# Reading a nanobody interface on a RidA family protein

Target, a bacterial RidA family protein: MSKEHFNPPSLFQSLAHGFSQAVSSGPGRTVYISGQTAWNAEREIVGGNDLERQTHEAFRNLKTAIEEARGTIDDIVAIRIYVVNYDSKAGSIVGKVLRQYFNAPKPPASTWVGVQALASPDFLIEIEAVAVIE

Starting binder, a nanobody (VHH): QVQLQESGGGLVQAGGSLRLSCAASGNIISRGWNGWYRQAPGKEREFVASINPEGILAYADSVKGRFTISRDNAKNTVYLQMNSLKPEDTAVYYCAVIVLDDNDPFMSNEYWGQGTQVTVSS

Here is the predicted structure of the unmutated complex.
């Protein structure tokens, strides 16, 4: 009937880290959300060269995009996070911010990848998402 | 080594209330993901409630509005206030604290209590 989140005990405990092992959606309107970066409407970087600040802005922009489609952050079923020159310390920074937006029991599925560069040299992070609005 | 001790379980009539406590022997409650799980006979362990490291609360749909998670960092204790209890809430309740590594997003230390029985009679 509705969206389900799967976190089998045979897989590591991802809920504490802000994501589910799998998410299935029920019927609804699927929204594909372009990757969000730390640009404002004038294409100026919010947060300078600070990963934490850029991550906050990217999530804020993600929230703005889903709200324009008349959904909420809770309607997001999957995200992909792209981090320039990823290392474990960068990942811990991103994780701290992510857990402010997504929390148990129903966080989205999540994939994080390190990349050499994004479409602008000023981007440290980009976040794409898929939502299903019921 | 840090240990978790649950208390407050017992037998209660449907509609009643119980308050579970989970005391940690070390200073991990304020720094960790604090959660309650439960396991009924013949069922898998299921999530009940949590407080994440950033202080954000979460509840399973089956308990939302009836259960409240809270913590007292000074007492190094997390609580689960359970109101309007139903026979379906009968289970062993486990507390868990998961302390995330500041320098590695997927490294963590997990601490689990021994469980406390909650029985709700009709």
């Amino acid at each position: 009937m509705s969206k389900e989140h799967f976190n089998p005990p045979s897989l590591f405990q991802s809920l504490a880290h802000g994501f589910s092992q799998a998410v299935s959606s029920g019927p609804g309107r699927t929204v594909y959300i372009s990757g969000q970066t730390a640009w404002n409407a004038e294409r100026e970087i919010v947060g300078g060269n600070d990963l934490e600040r850029q991550t906050h802005e990217a999530f804020r922009n993600l929230k703005t995009a889903i709200e324009e489609a008349r959904g909420t952050i809770d309607d997001i079923v999957a995200i992909r996070i792209y981090v320039v020159n990823y290392d474990s310390k960068a990942g811990s920074i991103v994780g701290k911010v992510l857990r402010q937006y997504f929390n148990a029991p129903k966080p989205p599925a999540s994939t994080w990848v390190g990349v050499q560069a994004l479409a602008s040299p000023d981007f440290l992070i980009e976040i794409e998402a898929v939502a299903v609005i019921e | 080594q840090v240990q978790l001790q649950e208390s407050g379980g017992g037998l209660v009539q449907a509609g009643g209330s119980l308050r579970l406590s989970c005391a940690a022997s070390g200073n991990i409650i304020s720094r960790g993901w604090n959660g309650w799980y439960r396991q009924a006979p013949g069922k898998e362990r299921e999530f009940v409630a949590s407080i994440n490291p950033e202080g954000i609360l979460a509840y399973a749909d089956s308990v939302k509005g009836r259960f409240t998670i809270s913590r007292d960092n000074a007492k190094n204790t997390v609580y689960l206030q359970m109101n309007s209890l139903k026979p379906e809430d009968t289970a062993v309740y486990y507390c868990a604290v998961i302390v995330l590594d500041d320098n590695d997003p997927f490294m963590s230390n997990e601490y689990w209590g021994q469980g406390t029985q909650v029985t709700v009679s009709s």

The site spans helical target residues L15 to H17 and others from S88 to Q100, strand residue W112, and loop residues including Q13, F19 and N103 to K106. Numbering is sequential along each chain, not by an antibody scheme.

Every structure and outcome here is computed, so effects on binding are plausible estimates rather than measurements. Each candidate edits the reference, meaning the best binder so far, and is compared with it.

## 1. D102E

Binder D102, in CDR3, hydrogen-bonds through its backbone to target S92. What would you expect from D102E?

Result: Expect roughly unchanged binding, so the reference stays. E102 keeps the bond, although binder D104 loses its packing against target S88. A backbone bond probably cares little about side-chain length.

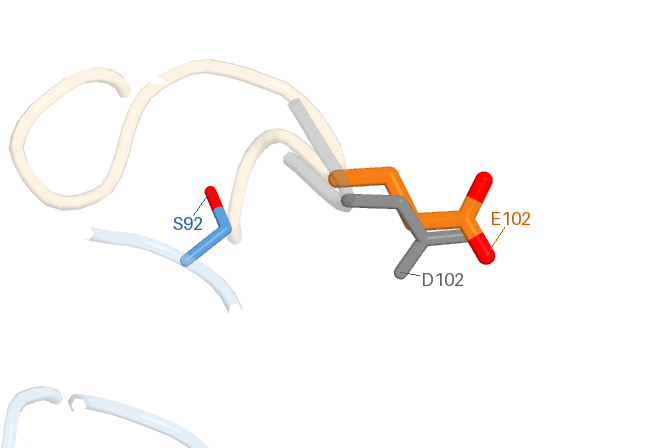
D102E beside target S92, with the old side chain gray, the new one orange and the target blue. Each close-up shows one of several predicted models, with close polar atoms joined by dashes; only those that persist from model to model count as bonds in the text.

## 2. I56L

Binder I56, in CDR2, rests against target Q100 and N103 and makes a backbone hydrogen bond to the latter. Does I56L favour or disfavour predicted binding?

Result: Neither, it seems, and the reference stays. L56 keeps both links to target N103 and trades Q100 for F102, while binder I98 leaves target Q13. The two similarly sized hydrophobic residues appear interchangeable here.

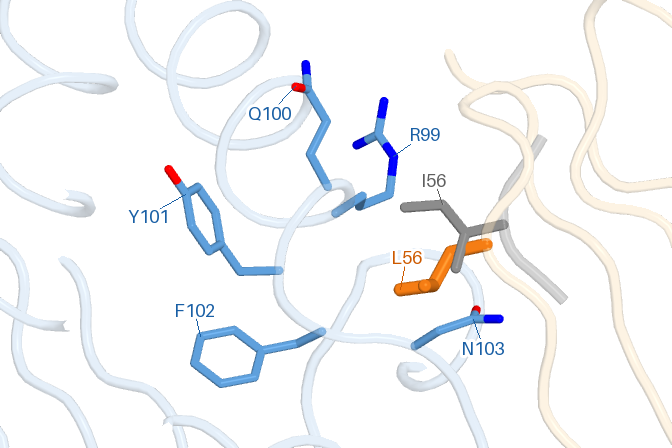
I56L with target residues R99 through N103.

## 3. E54D and D104Y

Binder E54, in CDR2, forms a salt bridge with target R99 and touches Q100. Binder D104, in CDR3, meets target S88 and bonds through its backbone to S92. Is E54D with D104Y predicted to be better, worse or a tie?

Result: A tie, and neither edit is kept. Y104 preserves both contacts, but the shorter D54 holds none steadily, and binder N52 and I56 lose their links to target R99 and Q100, respectively. New packing, of binder L100 against target A16 and binder F106 against target H17, may compensate.

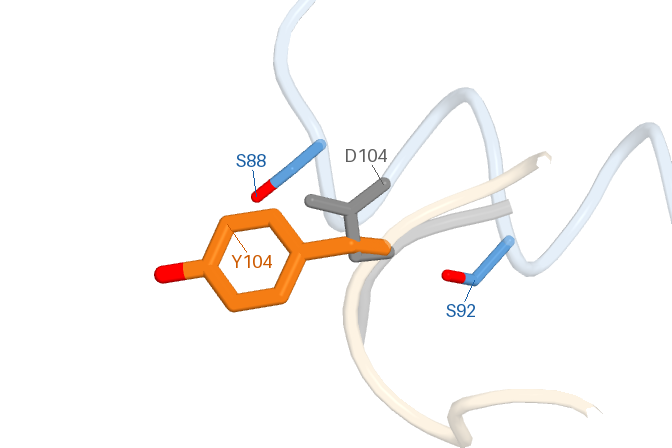
D104Y with target S88 and S92.

## 4. Y59W and L100S

Binder Y59, in CDR2, grazes target P105, while binder L100, in CDR3, lies against target H17 and R99. How would Y59W with L100S change engagement with the target?

Result: Predicted engagement weakens, and the reference stays. The candidate cannot be placed reliably, so its contacts are unknown. Serine offers less packing surface than leucine, but the bulkier tryptophan could also be responsible.

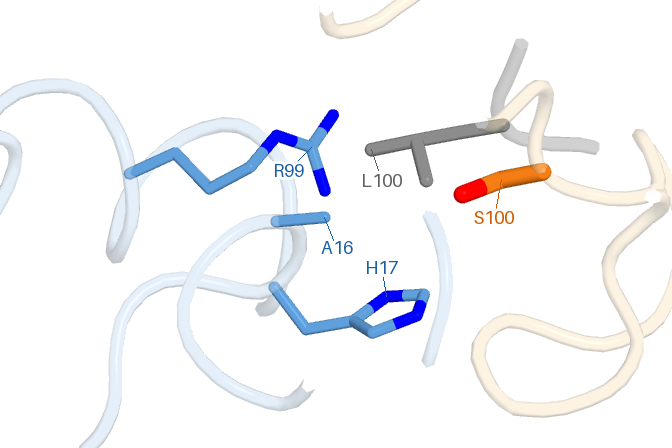
L100S with target A16, H17 and R99.

## 5. N52T

Binder N52, in CDR2, hydrogen-bonds to the backbone of target R99. What impact does N52T have on predicted binding strength?

Result: It is essentially unaffected, and N52 remains. T52 finds no steady partner, binder E54 loses its salt bridge, and binder I56 leaves target Q100. Binder W112 gains contact with target Q13. These polar bonds to R99 seem dispensable in this setting.

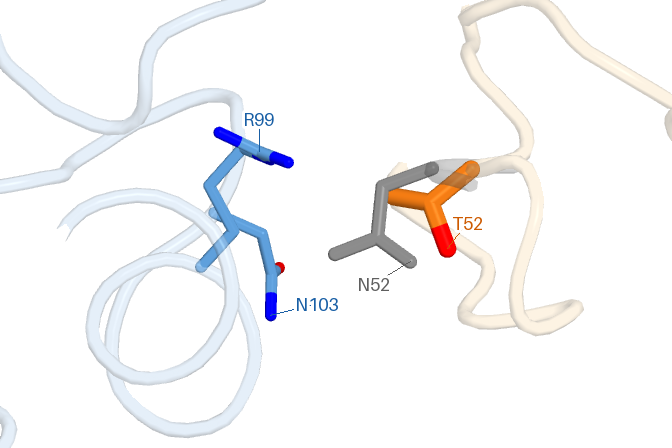
N52T with target R99 and N103.

## 6. P53Q and A58K

In CDR2, binder P53 only brushes target R99, and binder A58 sits against target A104. Gain, loss or no change from P53Q with A58K?

Result: A large predicted loss, with no trustworthy pose, so the reference stays. A long, charged lysine may not fit against target A104, and removing proline may loosen CDR2. The pairing leaves these possibilities unresolved.

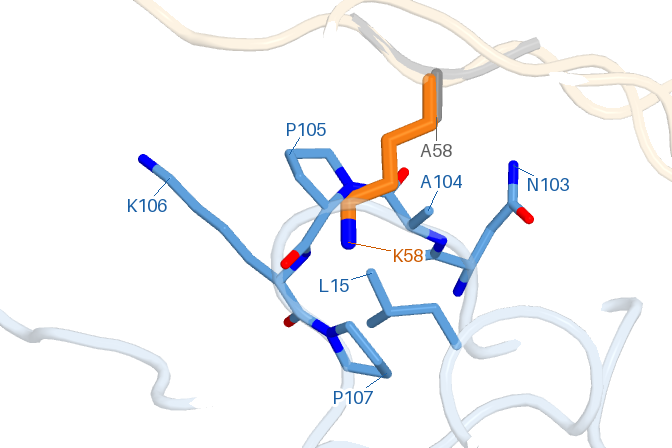
A58K overlaid on the reference pose, with target L15 and N103 through P107.

## 7. W33F

Binder W33, in CDR1, leans on target A16. What would you expect from W33F?

Result: Expect stronger binding, probably, and this becomes the reference. F33 touches both target A16 and A104. Binder Y37 loses its hydrogen bond to target Q13, which binder E110 now contacts, and binder A58 leaves target A104. The smaller ring likely fits better between the two target alanines.

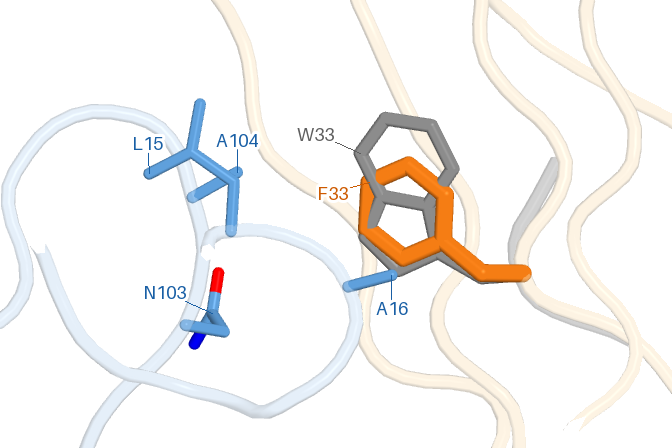
W33F with target L15, A16, N103 and A104.

## 8. G32A

Binder G32, in CDR1, has no steady contact with the target. Does G32A favour or disfavour predicted binding?

Result: It favours binding, and the new reference carries both G32A and W33F. A32 has no steady partner either, so contacts do not explain the gain. Alanine is less flexible than glycine and may steady the loop beside binder F33.

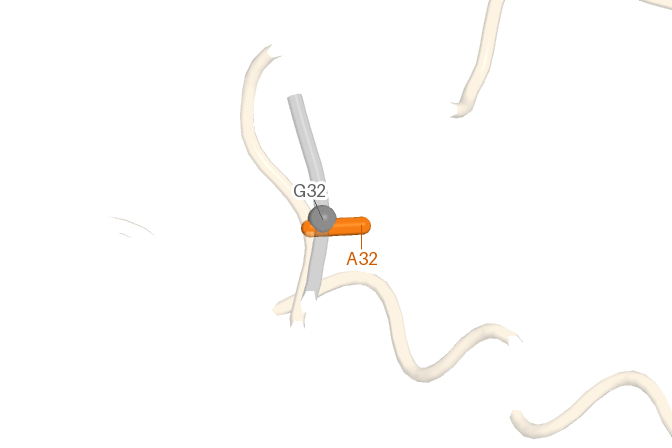
G32A, with no target residue near enough to draw.

## 9. E54S and P105L

Binder E54 now lies along target K96, R99 and Q100, with its salt bridge to R99. Binder P105, in CDR3, contacts target S88, G91 and W112 and bonds through its backbone to H17. Is E54S with P105L predicted to be better, worse or a tie?

Result: Worse, and the reference stays. S54 merely skims target Q100. L105 retains target G91 and W112, leaves S88 and shifts its backbone bond to S92. Binder F106 trades target W112 for H17. Lost packing at 54 or added bulk at 105 could account for the decline.

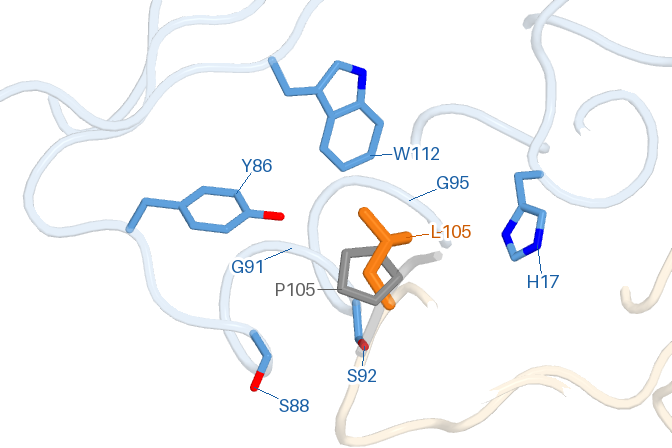
P105L with target residues including H17, S88, G91, S92 and W112.

## 10. D102S

Binder D102 still makes its backbone hydrogen bond to target S92. How would D102S change engagement with the target?

Result: Predicted engagement is about the same, so D102 remains. S102 keeps the bond. Together with D102E, this suggests that neither charge nor length matters much here.

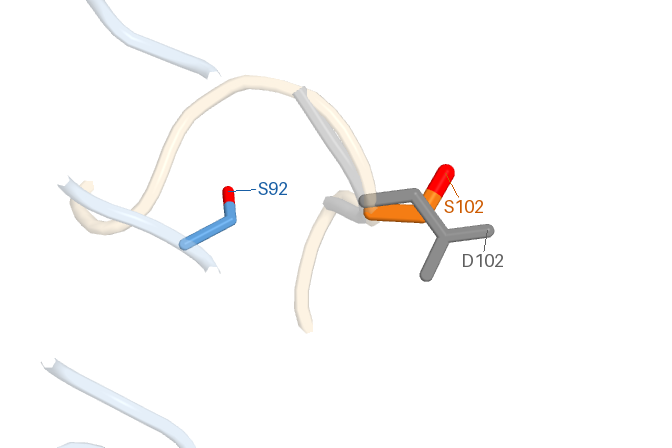
D102S beside target S92.

## 11. F33L

Binder F33 spans target A16 and A104. What impact does F33L have on predicted binding strength?

Result: It decreases, and F33 stays. L33 reaches only target A16. Binder F47 also loses target A104, and binder E54 and I98 lose packing, although binder I56 regains its backbone bond to target N103. Hydrophobicity alone seems insufficient: phenylalanine apparently has a shape that both leucine and tryptophan lack.

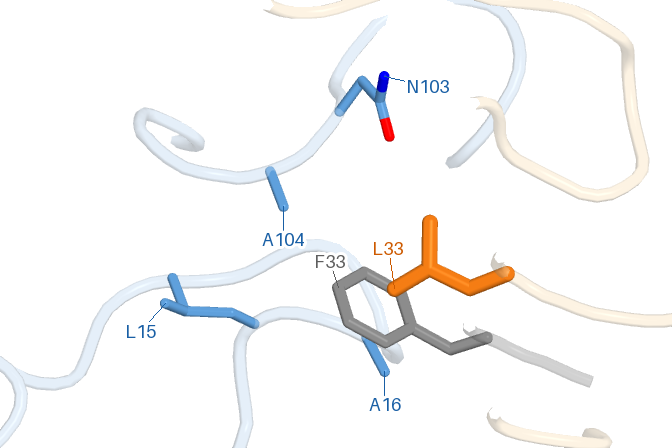
F33L with target L15, A16, N103 and A104.

## 12. P53L and E54L

Binder P53 now rests on target R99, while binder E54 pairs with that arginine and lies against target K96 and Q100. Gain, loss or no change from P53L with E54L?

Result: A large predicted loss, and neither edit is kept. No dependable pose emerges. Leucine cannot form the salt bridge, but earlier candidates lose that bridge and tie. Both large losses so far replace P53, which hints that proline shapes CDR2, though neither isolates it.

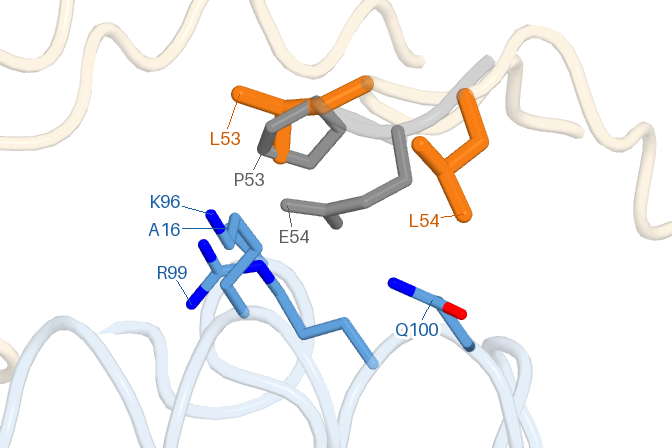
P53L and E54L with target A16, K96, R99 and Q100.

## 13. F33W and E54D

Binder F33 touches target A16 and A104, and binder E54 engages target K96, R99 and Q100. What would you expect from F33W with E54D?

Result: Expect weaker binding, likely, so the reference stays. W33 contacts target L15 and A16 but misses A104. D54 only brushes target Q100, and binder N52 loses its bond to target R99. Binder Y37 regaining target Q13, among other additions, does not make up for this. Undoing W33F could suffice to explain the decline, so the share of E54D is uncertain.

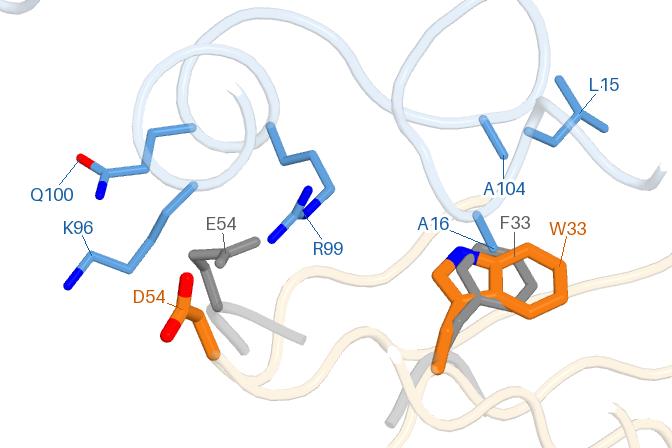
F33W and E54D with target L15, A16, K96, R99, Q100 and A104.

## 14. A58S and L100E

Binder A58 is back against target A104 in the current reference, and binder L100 contacts target H17 and R99. Does A58S with L100E favour or disfavour predicted binding?

Result: The pair disfavours it and is not kept. S58 adds a hydrogen bond to the backbone of target A104, and E100 replaces leucine's packing with a salt bridge to target R99. Meanwhile, binder F33 loses target A104, binder D102 loses target S92, and binder P105 loses target W112. The new polar bonds may not repay the cost of shedding water and disturbing the fit.

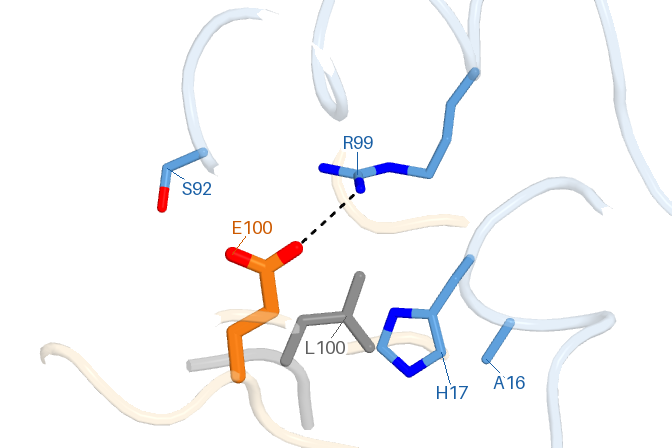
L100E with target A16, H17, S92 and R99.

## 15. A58G and P105A

Binder A58 meets target A104. Binder P105 touches target S88, G91 and W112, with a backbone bond to H17. Is A58G with P105A predicted to be better, worse or a tie?

Result: Better, and both edits enter the reference. G58 lightly touches target N103, A104 and P105, while A105 keeps only target G91. Elsewhere, binder Y37 bonds to target Q13, binder F47 reaches target L15, and binder I56 gains packing against target N103. Smaller residues may let their neighbours settle closer, though neither edit can be credited alone.

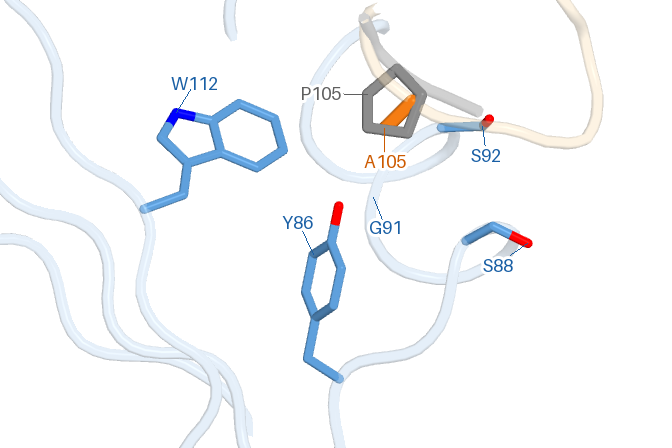
P105A with target Y86, S88, G91, S92 and W112.

## What this target wants from a binder

The best design carries G32A, W33F, A58G and P105A: QVQLQESGGGLVQAGGSLRLSCAASGNIISRAFNGWYRQAPGKEREFVASINPEGILGYADSVKGRFTISRDNAKNTVYLQMNSLKPEDTAVYYCAVIVLDDNDAFMSNEYWGQGTQVTVSS

It is predicted to be far better than the starting binder, with moderate confidence in the modelled interface.

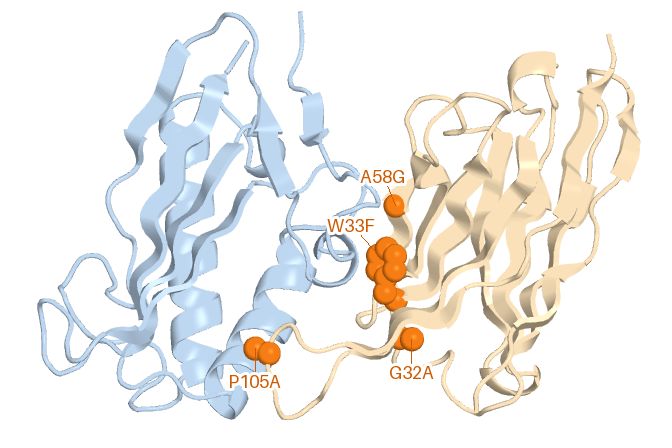
The final complex, with the target pale blue, the binder pale orange and the changed side chains as orange spheres.

The predictions favour a medium-sized aromatic ring at binder position 33, where phenylalanine covers target L15, A16 and A104, and alanine over glycine at binder position 32. These two preferences rest on single edits. Small residues at binder positions 58 and 105 are favoured as a pair.

Hydrophobic binder residues carry much of the remaining interface. F47 meets target L15, A104 and P105, I98 meets target Q13 and A16, and F106 meets target H17, F19 and W112, though none of the three is varied. Binder position 56 accepts isoleucine or leucine, and L100 lies against target H17 and R99.

Polar links include binder Y37 to target Q13, binder D61 to target K106, and binder N52 and E54 to target R99. Glutamate is the safest choice at 54, although its salt bridge can be lost without a predicted penalty. Binder position 102 works through its backbone and accepts aspartate, glutamate or serine.

The predictions argue against tryptophan or leucine at binder position 33. More tentatively, because the evidence comes from paired edits, they argue against replacing binder P53, making position 100 polar, or enlarging positions 58 and 105. On this surface, they reward good fit more than added polar bonds.